Designing a minibinder for a DeoR-type protein

A tyrosine in a surface loop, offering both an aromatic ring and a hydroxyl group, marks the site considered here. It belongs to the target, an HTH deoR-type domain-containing protein from Coriobacteriia.

Target sequence: MNVRVFSASKRTGFRKGWQQVSSEESSPADRQSFILEWLDSNPSIAVSDVQKEFGVSDVTVRHDLVALESAGKVRRVRGGAVSLARTMLMSYPEERINFNVAAKDRIAHAAAGLVEDGDVIIADIGTTAYQFVRHLESKKDITIITGDLSIAHFASFNLPGAEVMLLGGKVRKEHLYLAGAMTLDAMSKLYADKAFLSCDGFHHDHGFTVEHDFSTTIKRAYIANSRQSVMMIDSSKLGRTSFYRFSTMDGFDCVITDADPDGYLAESIEHTKHAPRLLIASS

Starting binder sequence: MKLTSDEIFEAYNDFKRELIDSADGSPRDFPPEERERSKAAVRQWMEDHGAEGEDALYPNHYLRILS

Modelled complex:
């Protein structure tokens, strides 16, 4: 739970009989908590912003930023730092980062509720899967298998209860994820309790589809090499068909969406031999 | 009549659920007797469906896991 952060910031001129006046009153922990809270609401923080708040030297602030970067909490940039979580999202196209953020977060939160302590899970690539992994902070003794570099990086630094297994292979330069024969070979040796997948579209007649054919083989391996398969799909992708089908509705044990307008998913599920459970993560 | 590669993949998932996913524990930890029975069942399924080449990809993953 929350360490109580005494508000360091509401100075009204003279602050005592409570705190000293001297400049060394801020601790590294106080400053680093401030930086992290700032980055929850802002894309970046400048060294000067921290100096103004605490009255410390730029050397002191840079030391704090080094510590936070070493802990996997921020990425240092010229003159300050950015949130590591937001930096990893910026490895994806900006349109995808900013599209349906609230819906993806609701889906991600619901998906995290299916993860049990001790599980071996597969986390697929992309922004929805990235948001999913961000909700696993409280889980203990889990293993996360992924081919997404941003997910592996986030989990390694921010999920103390997780072991991370990064599927190797060739890095796709437009996105920080791995694909191809080496990635598939690594996955061929692994079995997971649950696999959490995403897609680019679902259509009654065309199934679950993706833009790139190299993704179909690895996604099918995720389905084949797991006990349960979970689809995370926001409602904007319903009724849409991308280029390559990797599965039908039968391939999943659970489908999680933010909304099912007109009952599109529910209707498809009613006509499915192996019907997944439908979870609607509404606001 | 011959199944398409997509149909073979879907049939394999049905088989996997009925035989493999319903078992307690991870296949990585199956005792030797269960491991050999599972391998034999997978090989028989592959023969019954003519699963070769690309169509054998996912059943072969499972054989590797059981090895």
């Amino acid at each position: 739970m929350n360490v109580r952060v005494f508000s360091a910031s509401k100075r009204t001129g003279f602050r005592k009989g409570w705190q000293q006046v001297s400049s060394e009153e801020s601790s590294p922990a106080d400053r680093q908590s401030f930086i992290l809270e700032w980055l929850d609401s802002n894309p970046s923080i400048a060294v000067s912003d921290v100096q103004k708040e605490f009255g410390v030297s730029d050397v002191t602030v840079r030391h704090d930023l080094v510590a936070l970067e070493s802990a996997g909490k921020v990425r240092r940039v010229r003159g300050g730092a950015v949130s590591l979580a937001r930096t990893m999202l910026m490895s994806y196209p900006e349109e995808r980062i900013n599209f349906n953020v609230a819906a993806k977060d609701r889906i991600a939160h619901a998906a995290a509720g299916l993860v049990e302590d001790g599980d071996v899970i597969i986390a697929d690539i992309g922004t929805t899967a990235y948001q999913f992994v961000r909700h696993l902070e409280s889980k203990k003794d889990i293993t996360i298998i992924t081919g997404d570099l941003s997910i592996a990086h986030f989990a390694s630094f921010n999920l103390p209860g997780a072991e991370v297994m990064l599927l190797g292979g060739k890095v796709r330069k437009e996105h920080l994820y791995l694909a191809g024969a080496m990635t598939l070979d690594a996955m061929s040796k692994l079995y997971a309790d649950k696999a959490f997948l995403s897609c680019d579209g679902f259509h009654h007649d065309h199934g679950f589809t993706v833009e790139h054919d190299f993704s179909t083989t690895i996604k099918r391996a995720y389905i084949a090499n797991s006990r349960q398969s979970v689809m995370m799909i926001d409602s904007s992708k319903l009724g849409r068909t991308s280029f390559y089908r990797f599965s039908t509705m039968d391939g999943f044990d659970c489908v999680i969406t933010d909304a099912d307008p007109d009952g599109y998913l529910a209707e498809s599920i009613e006509h499915t031999k192996h019907a997944p459970r439908l979870l609607i993560a509404s606001s | 009549m011959k199944l398409t590669s997509d149909e073979i993949f879907e049939a394999y998932n049905d088989f996997k659920r009925e035989l493999i996913d319903s078992a307690d524990g991870s296949p990585r930890d199956f005792p030797p007797e269960e491991r050999e029975r599972s391998k034999a069942a997978v090989r028989q399924w592959m023969e019954d469906h003519g699963a070769e080449g690309e169509d054998a990809l996912y059943p072969n993953h499972y054989l590797r896991i059981l090895s």

The 67-residue binder meets that tyrosine, Tyr191, and the surrounding target surface with its first helix, its third helix and a loop. Every structure and binding effect described here is computed, and none is measured. All mutations are in the binder, and each mutant is made from and compared with the current lead, initially the starting design.

1. Q: What happens on changing serine 26 to glutamate and tyrosine 62 to valine? Ser26, in the loop, grazes target Tyr191 and Arg227, while Tyr62, in helix 3, grazes Tyr191. A: The mutant scores far below the current lead, with no reliable bound arrangement. Glutamate may be repelled by nearby target Asp193, but either mutation could be responsible.

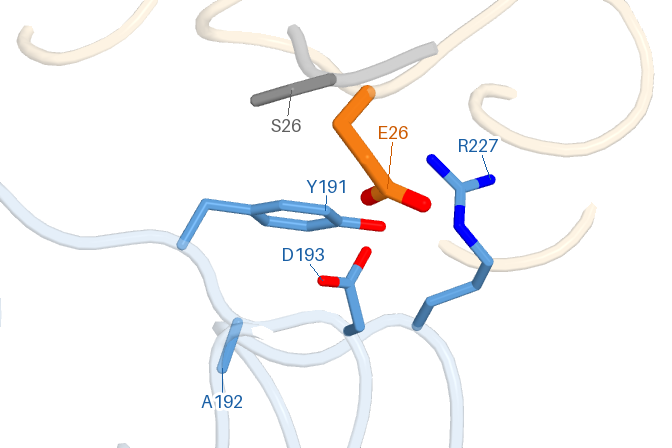
Serine 26 to glutamate is overlaid on the earlier design's pose, with the old side chain gray, the new one orange, and target Tyr191, Ala192, Asp193 and Arg227 blue. Each close-up shows one of several predicted models, with close polar atoms joined by dashes; the discussion ignores those that don't recur across predictions.

2. Q: How does the binder respond to phenylalanine 9 to valine with tyrosine 58 to threonine? Phe9, in helix 1, rests on target Arg220 and Ile223. Tyr58, in helix 3, lies against target Arg220, Ala221 and Ala224 and hydrogen-bonds to the Thr217 backbone. A: The pair is predicted to destabilize the complex severely, and the binder cannot be placed with confidence. Two short side chains probably cannot cover the target helix as the rings do.

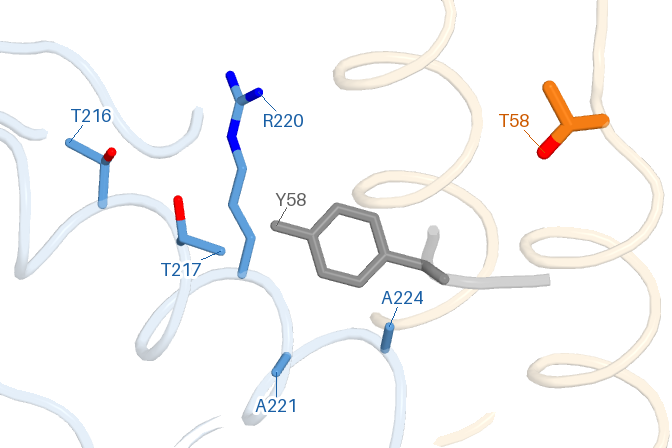
Tyrosine 58 to threonine is overlaid on the earlier design's pose, beside target Thr217, Arg220, Ala221 and Ala224.

3. Q: What follows from two loop mutations, aspartate 24 to proline and serine 26 to leucine? Asp24 has no lasting target contact, and Ser26 only brushes target Tyr191 and Arg227. A: The modelled interface improves, and this mutant becomes the current lead. Leu26 settles against target Asp193 and Arg227, while Pro24 just reaches Arg227. Leucine may bury more surface and proline may stiffen the loop, though their contributions cannot be separated.

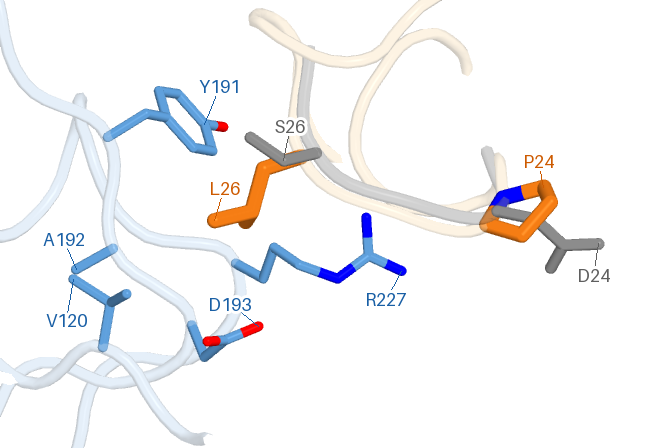
Serine 26 to leucine and aspartate 24 to proline appear with target Val120, Tyr191, Asp193 and Arg227.

4. Q: What is the effect of glycine 25 to aspartate? This loop residue hydrogen-bonds through its backbone to target Arg227. A: The mutant scores far below the current lead and has no dependable docking position. The loop may need a backbone shape that glycine adopts more easily than aspartate.

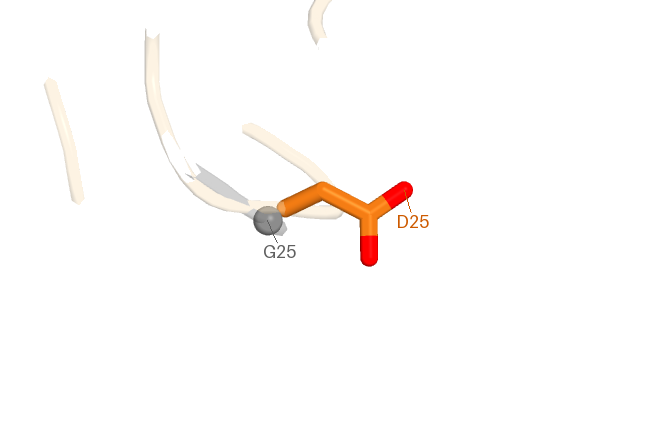
Glycine 25 to aspartate is shown, with no target residue close enough to be drawn.

5. Q: How does arginine 17 to tyrosine fare? From helix 1, Arg17 hydrogen-bonds to the backbone of target Asp250 and Gly251, forms a salt bridge with Asp253, and both touches and hydrogen-bonds to His274. A: It scores about level with the current lead and is not kept. Tyr17 retains the backbone bonds and the His274 packing, and binder Leu26 gains contact with target Tyr191. The salt bridge thus appears dispensable.

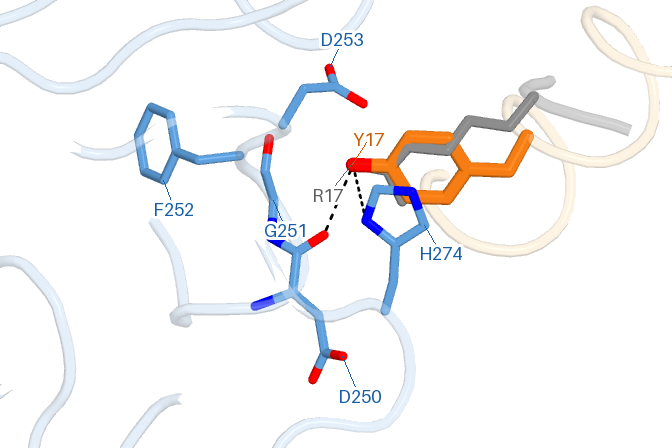
Arginine 17 to tyrosine is shown with target Asp250, Gly251, Asp253 and His274.

6. Q: What about glutamate 10 to methionine? Glu10, in helix 1, hydrogen-bonds to target Thr248 and sits near the like-charged Asp250. A: The modelled interface is about as good as before, so Glu10 stays. Met10 leans on target Ser247, and binder Leu26 again reaches target Tyr191. Relief of repulsion and new packing may roughly offset the lost hydrogen bond.

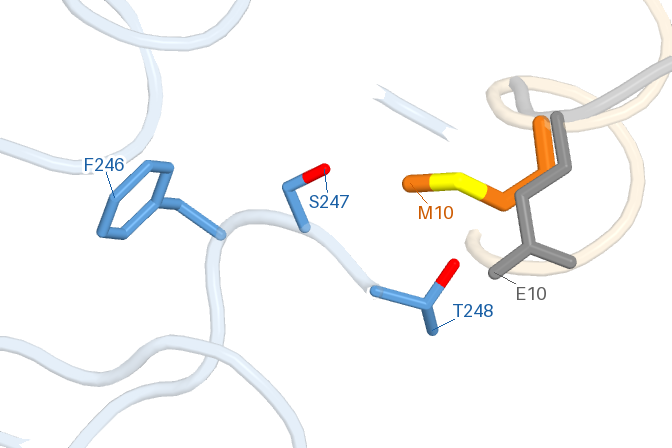
Glutamate 10 to methionine is shown beside target Phe246, Ser247 and Thr248.

7. Q: What comes of asparagine 13 to leucine with arginine 28 to glutamine? Asn13, in helix 1, skims target Ile223 and Ala224, and loop residue Arg28 has no persistent contact in the current lead. A: The pair is predicted to stabilize the complex, and both mutations are carried forward. Leu13 nestles against Ile223 and Ala224, and Gln28 hydrogen-bonds to the backbone of target Tyr191. Binder Leu26 trades target Arg227 for Tyr191, and binder Phe9 leaves Ile223. Leucine plausibly suits this nonpolar patch, but the glutamine's bond may also contribute.

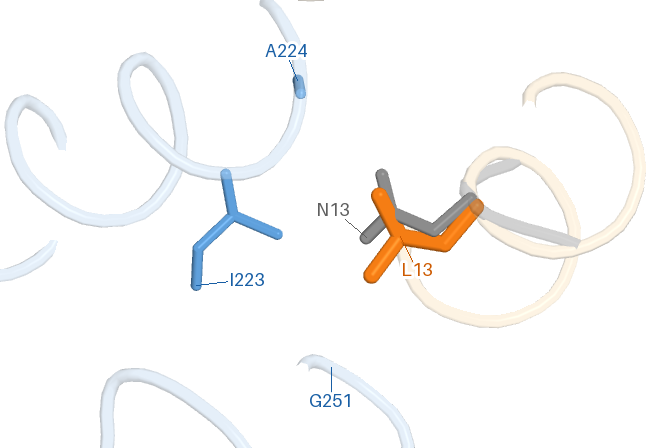
Asparagine 13 to leucine is shown with target Ile223, Ala224 and Gly251.

8. Q: What do lysine 16 to histidine and isoleucine 65 to leucine do together? Lys16, in helix 1, hydrogen-bonds to the backbone of target Ile223 and Ser226 and touches Ala224. Ile65, in helix 3, sits against target Lys189, Leu190 and Tyr191. A: This mutant scores far below the current lead, and its placement is uncertain. Histidine may be too short to reach the backbone oxygens, or leucine's different branching may fit poorly.

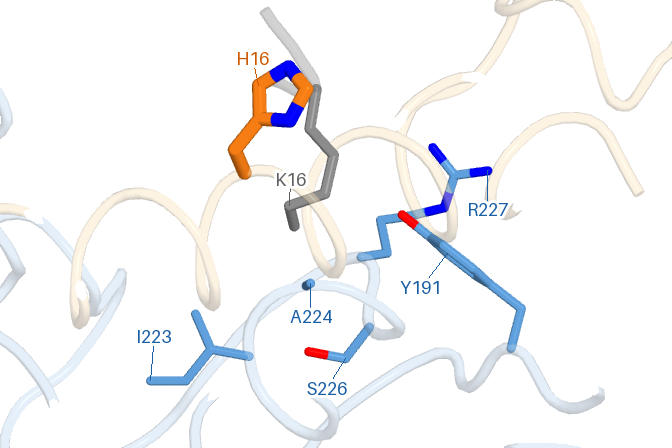
Lysine 16 to histidine is overlaid on the earlier design's pose, among target Tyr191, Ile223, Ala224 and Ser226.

9. Q: Where does tyrosine 62 to isoleucine rank? In the current lead, this helix 3 residue lies against target Tyr191. A: It scores above the current lead and replaces it. Ile62 keeps the same partner. Binder Lys16 gains a hydrogen bond to target Tyr191, binder His61 gains one to target Asn225, and binder Leu26 regains target Arg227. Binder Arg17 loses its salt bridge, and His61 leaves target Leu184. A smaller side chain may let its neighbors settle more closely. Valine here is tested only alongside Glu26, so it offers no clean comparison.

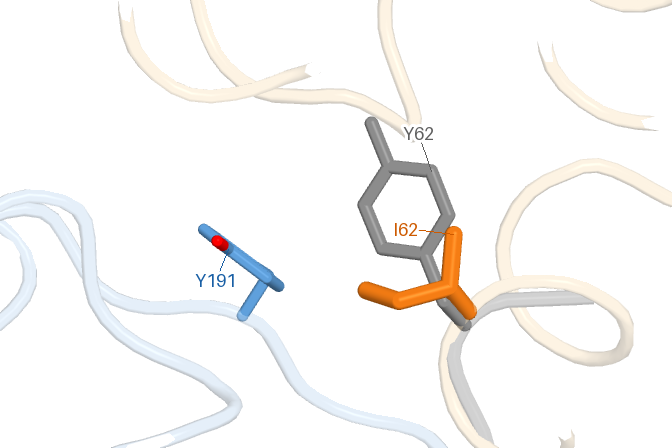
Tyrosine 62 to isoleucine is shown next to target Tyr191.

10. Q: What results from aspartate 21 to tyrosine with leucine 26 to aspartate? Asp21, in helix 1, hydrogen-bonds to target Tyr191 and meets Arg227 through packing and a bond from its own backbone. Leu26 touches target Val120, Tyr191, Asp193 and Arg227. A: The modelled interface deteriorates sharply, leaving no credible bound structure. Tyrosine may be too bulky at 21, and Asp26, like Glu26 earlier, would bring negative charge near Asp193.

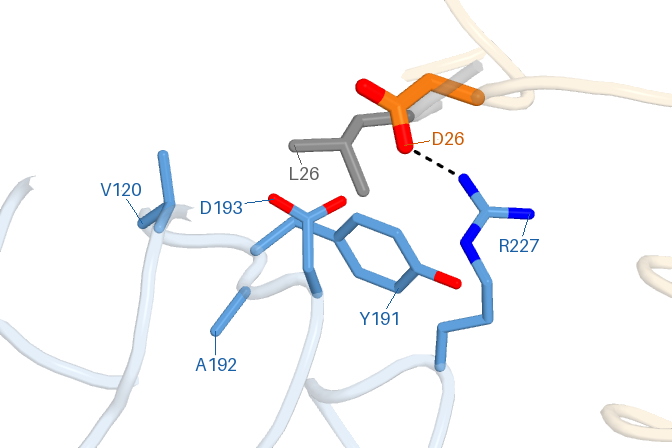
Leucine 26 to aspartate is shown with target Val120, Tyr191, Asp193 and Arg227.

11. Q: How do phenylalanine 9 to tryptophan and histidine 61 to glutamate fare? Phe9 rests on target Arg220. His61, in helix 3, touches target Ser188 and Asn225 and hydrogen-bonds to the latter. A: The mutant scores below the current lead. Trp9 adds target Ile223 and Ala224, while Glu61 keeps only Ser188. Binder Leu13 and Leu57 lose target Ala224 and Leu184 respectively, and binder Tyr58 shifts its hydrogen bond from the target backbone at Thr217 to Ala221. Crowding by tryptophan or loss of the Asn225 bond could explain the drop.

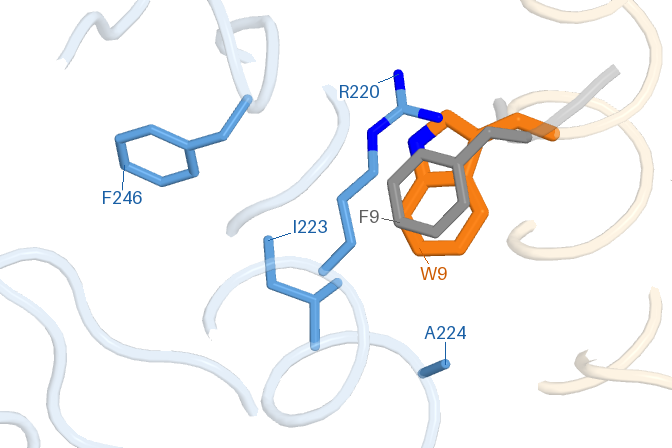
Phenylalanine 9 to tryptophan is shown with target Arg220, Ile223, Ala224 and Phe246.

12. Q: What happens with lysine 16 to threonine and aspartate 21 to tryptophan? Both old residues hydrogen-bond to target Tyr191, with Lys16 also engaging target Ile223, Ala224 and Ser226, and Asp21 engaging target Arg227. A: The mutations are predicted to destabilize the complex greatly, and no trustworthy arrangement emerges. Together they probably dismantle the polar network around Tyr191.

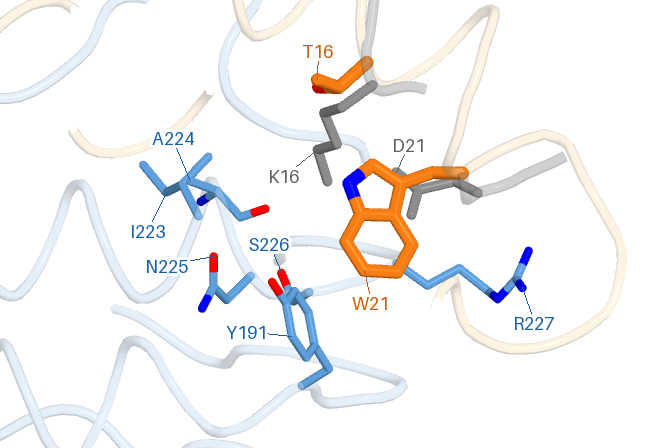
Aspartate 21 to tryptophan and lysine 16 to threonine appear with target Tyr191, Ile223, Ala224, Ser226 and Arg227.

13. Q: What does proline 27 to tyrosine do? Pro27, in the loop, lies against target Tyr191. A: The modelled interface deteriorates greatly. Tyr27 still touches Tyr191, but binder Lys16 loses its bond to target Ile223, and binder Asp21 its packing with target Arg227. These small losses hardly explain so large a drop, which may reflect proline's role in shaping the loop.

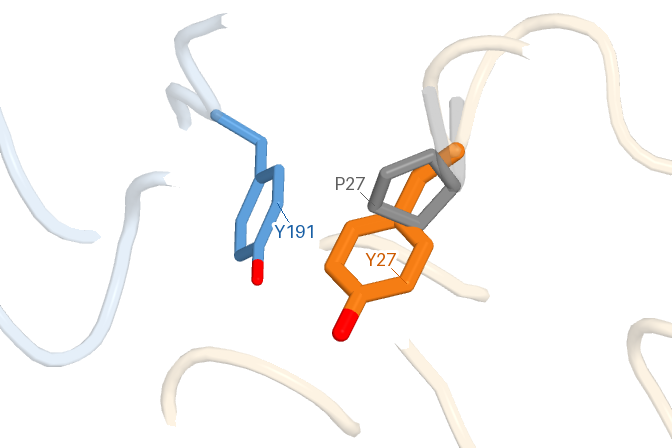
Proline 27 to tyrosine is shown beside target Tyr191.

14. Q: How does tyrosine 12 to phenylalanine compare? Tyr12, in helix 1, makes only glancing contact with target Ala224. A: Predicted stability is essentially unchanged, and the current lead stands. Phe12 has no consistent target contact. Binder Lys16 gains a bond to the Ala224 backbone and binder Ile65 reaches target Ser188, while binder His61 loses target Asn225. The hydroxyl seems to matter little.

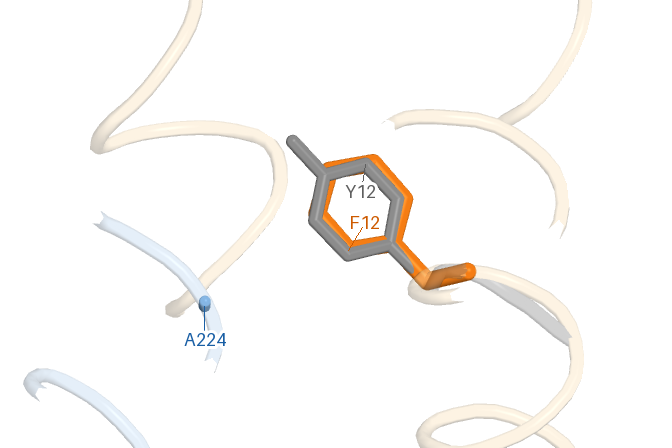
Tyrosine 12 to phenylalanine is shown near target Ala224.

15. Q: What is the effect of aspartate 21 to glutamate? Asp21 links target Tyr191 and Arg227. A: The mutant scores below the current lead. Glu21 merely brushes Arg227, and binder Lys16 also loses its bond to Tyr191. Since the charge is the same, the added length probably upsets the hydrogen-bond geometry.

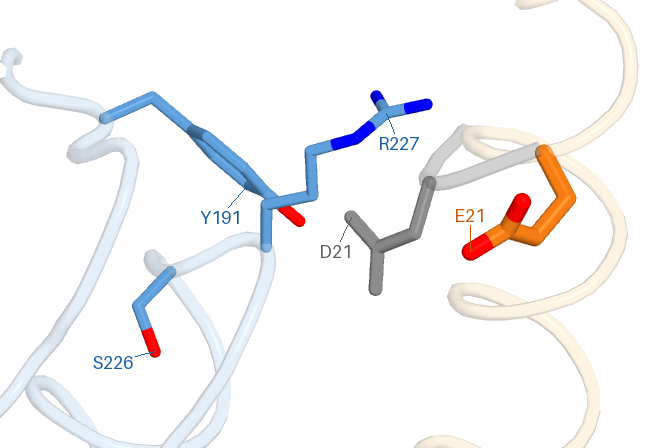
Aspartate 21 to glutamate is shown with target Tyr191, Ser226 and Arg227.

The best design overall is mutant 9, which carries Leu13, Pro24, Leu26, Gln28 and Ile62. It scores far above the starting design, and its interface is predicted with confidence.

Final binder sequence: MKLTSDEIFEAYLDFKRELIDSAPGLPQDFPPEERERSKAAVRQWMEDHGAEGEDALYPNHILRILS

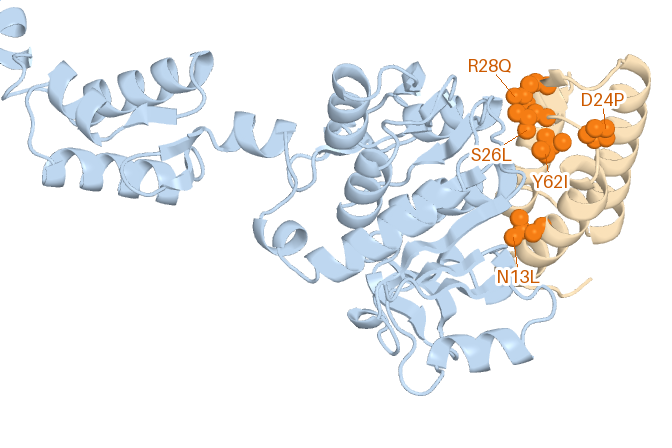
The whole final complex is shown with the target pale blue, the binder pale orange, and the side chains that differ from the start as orange spheres.

The predictions favor a binder that surrounds target Tyr191. Binder Lys16 and the short, acidic Asp21 supply hydrogen bonds, Gln28 reaches its backbone, and nonpolar Ile20, Leu26, Pro27, Ile62 and Ile65 enclose it. Along the target helix from Thr217 to Ala224, they favor aromatic side chains at binder positions 9 and 58 and leucine at 13, although these are tested only in paired mutations. Salt bridges from binder Asp6 to target Arg220 and Arg245, and from binder Arg64 to target Asp185, are present but untested. Binder positions 10, 12 and 17 each tolerate the one replacement tried.

The clearest things to avoid in the binder are aspartate for Gly25, tyrosine for Pro27 and a longer side chain at 21. Paired mutations also argue, less directly, against negative charge at 26 or 61 and against shortening Lys16.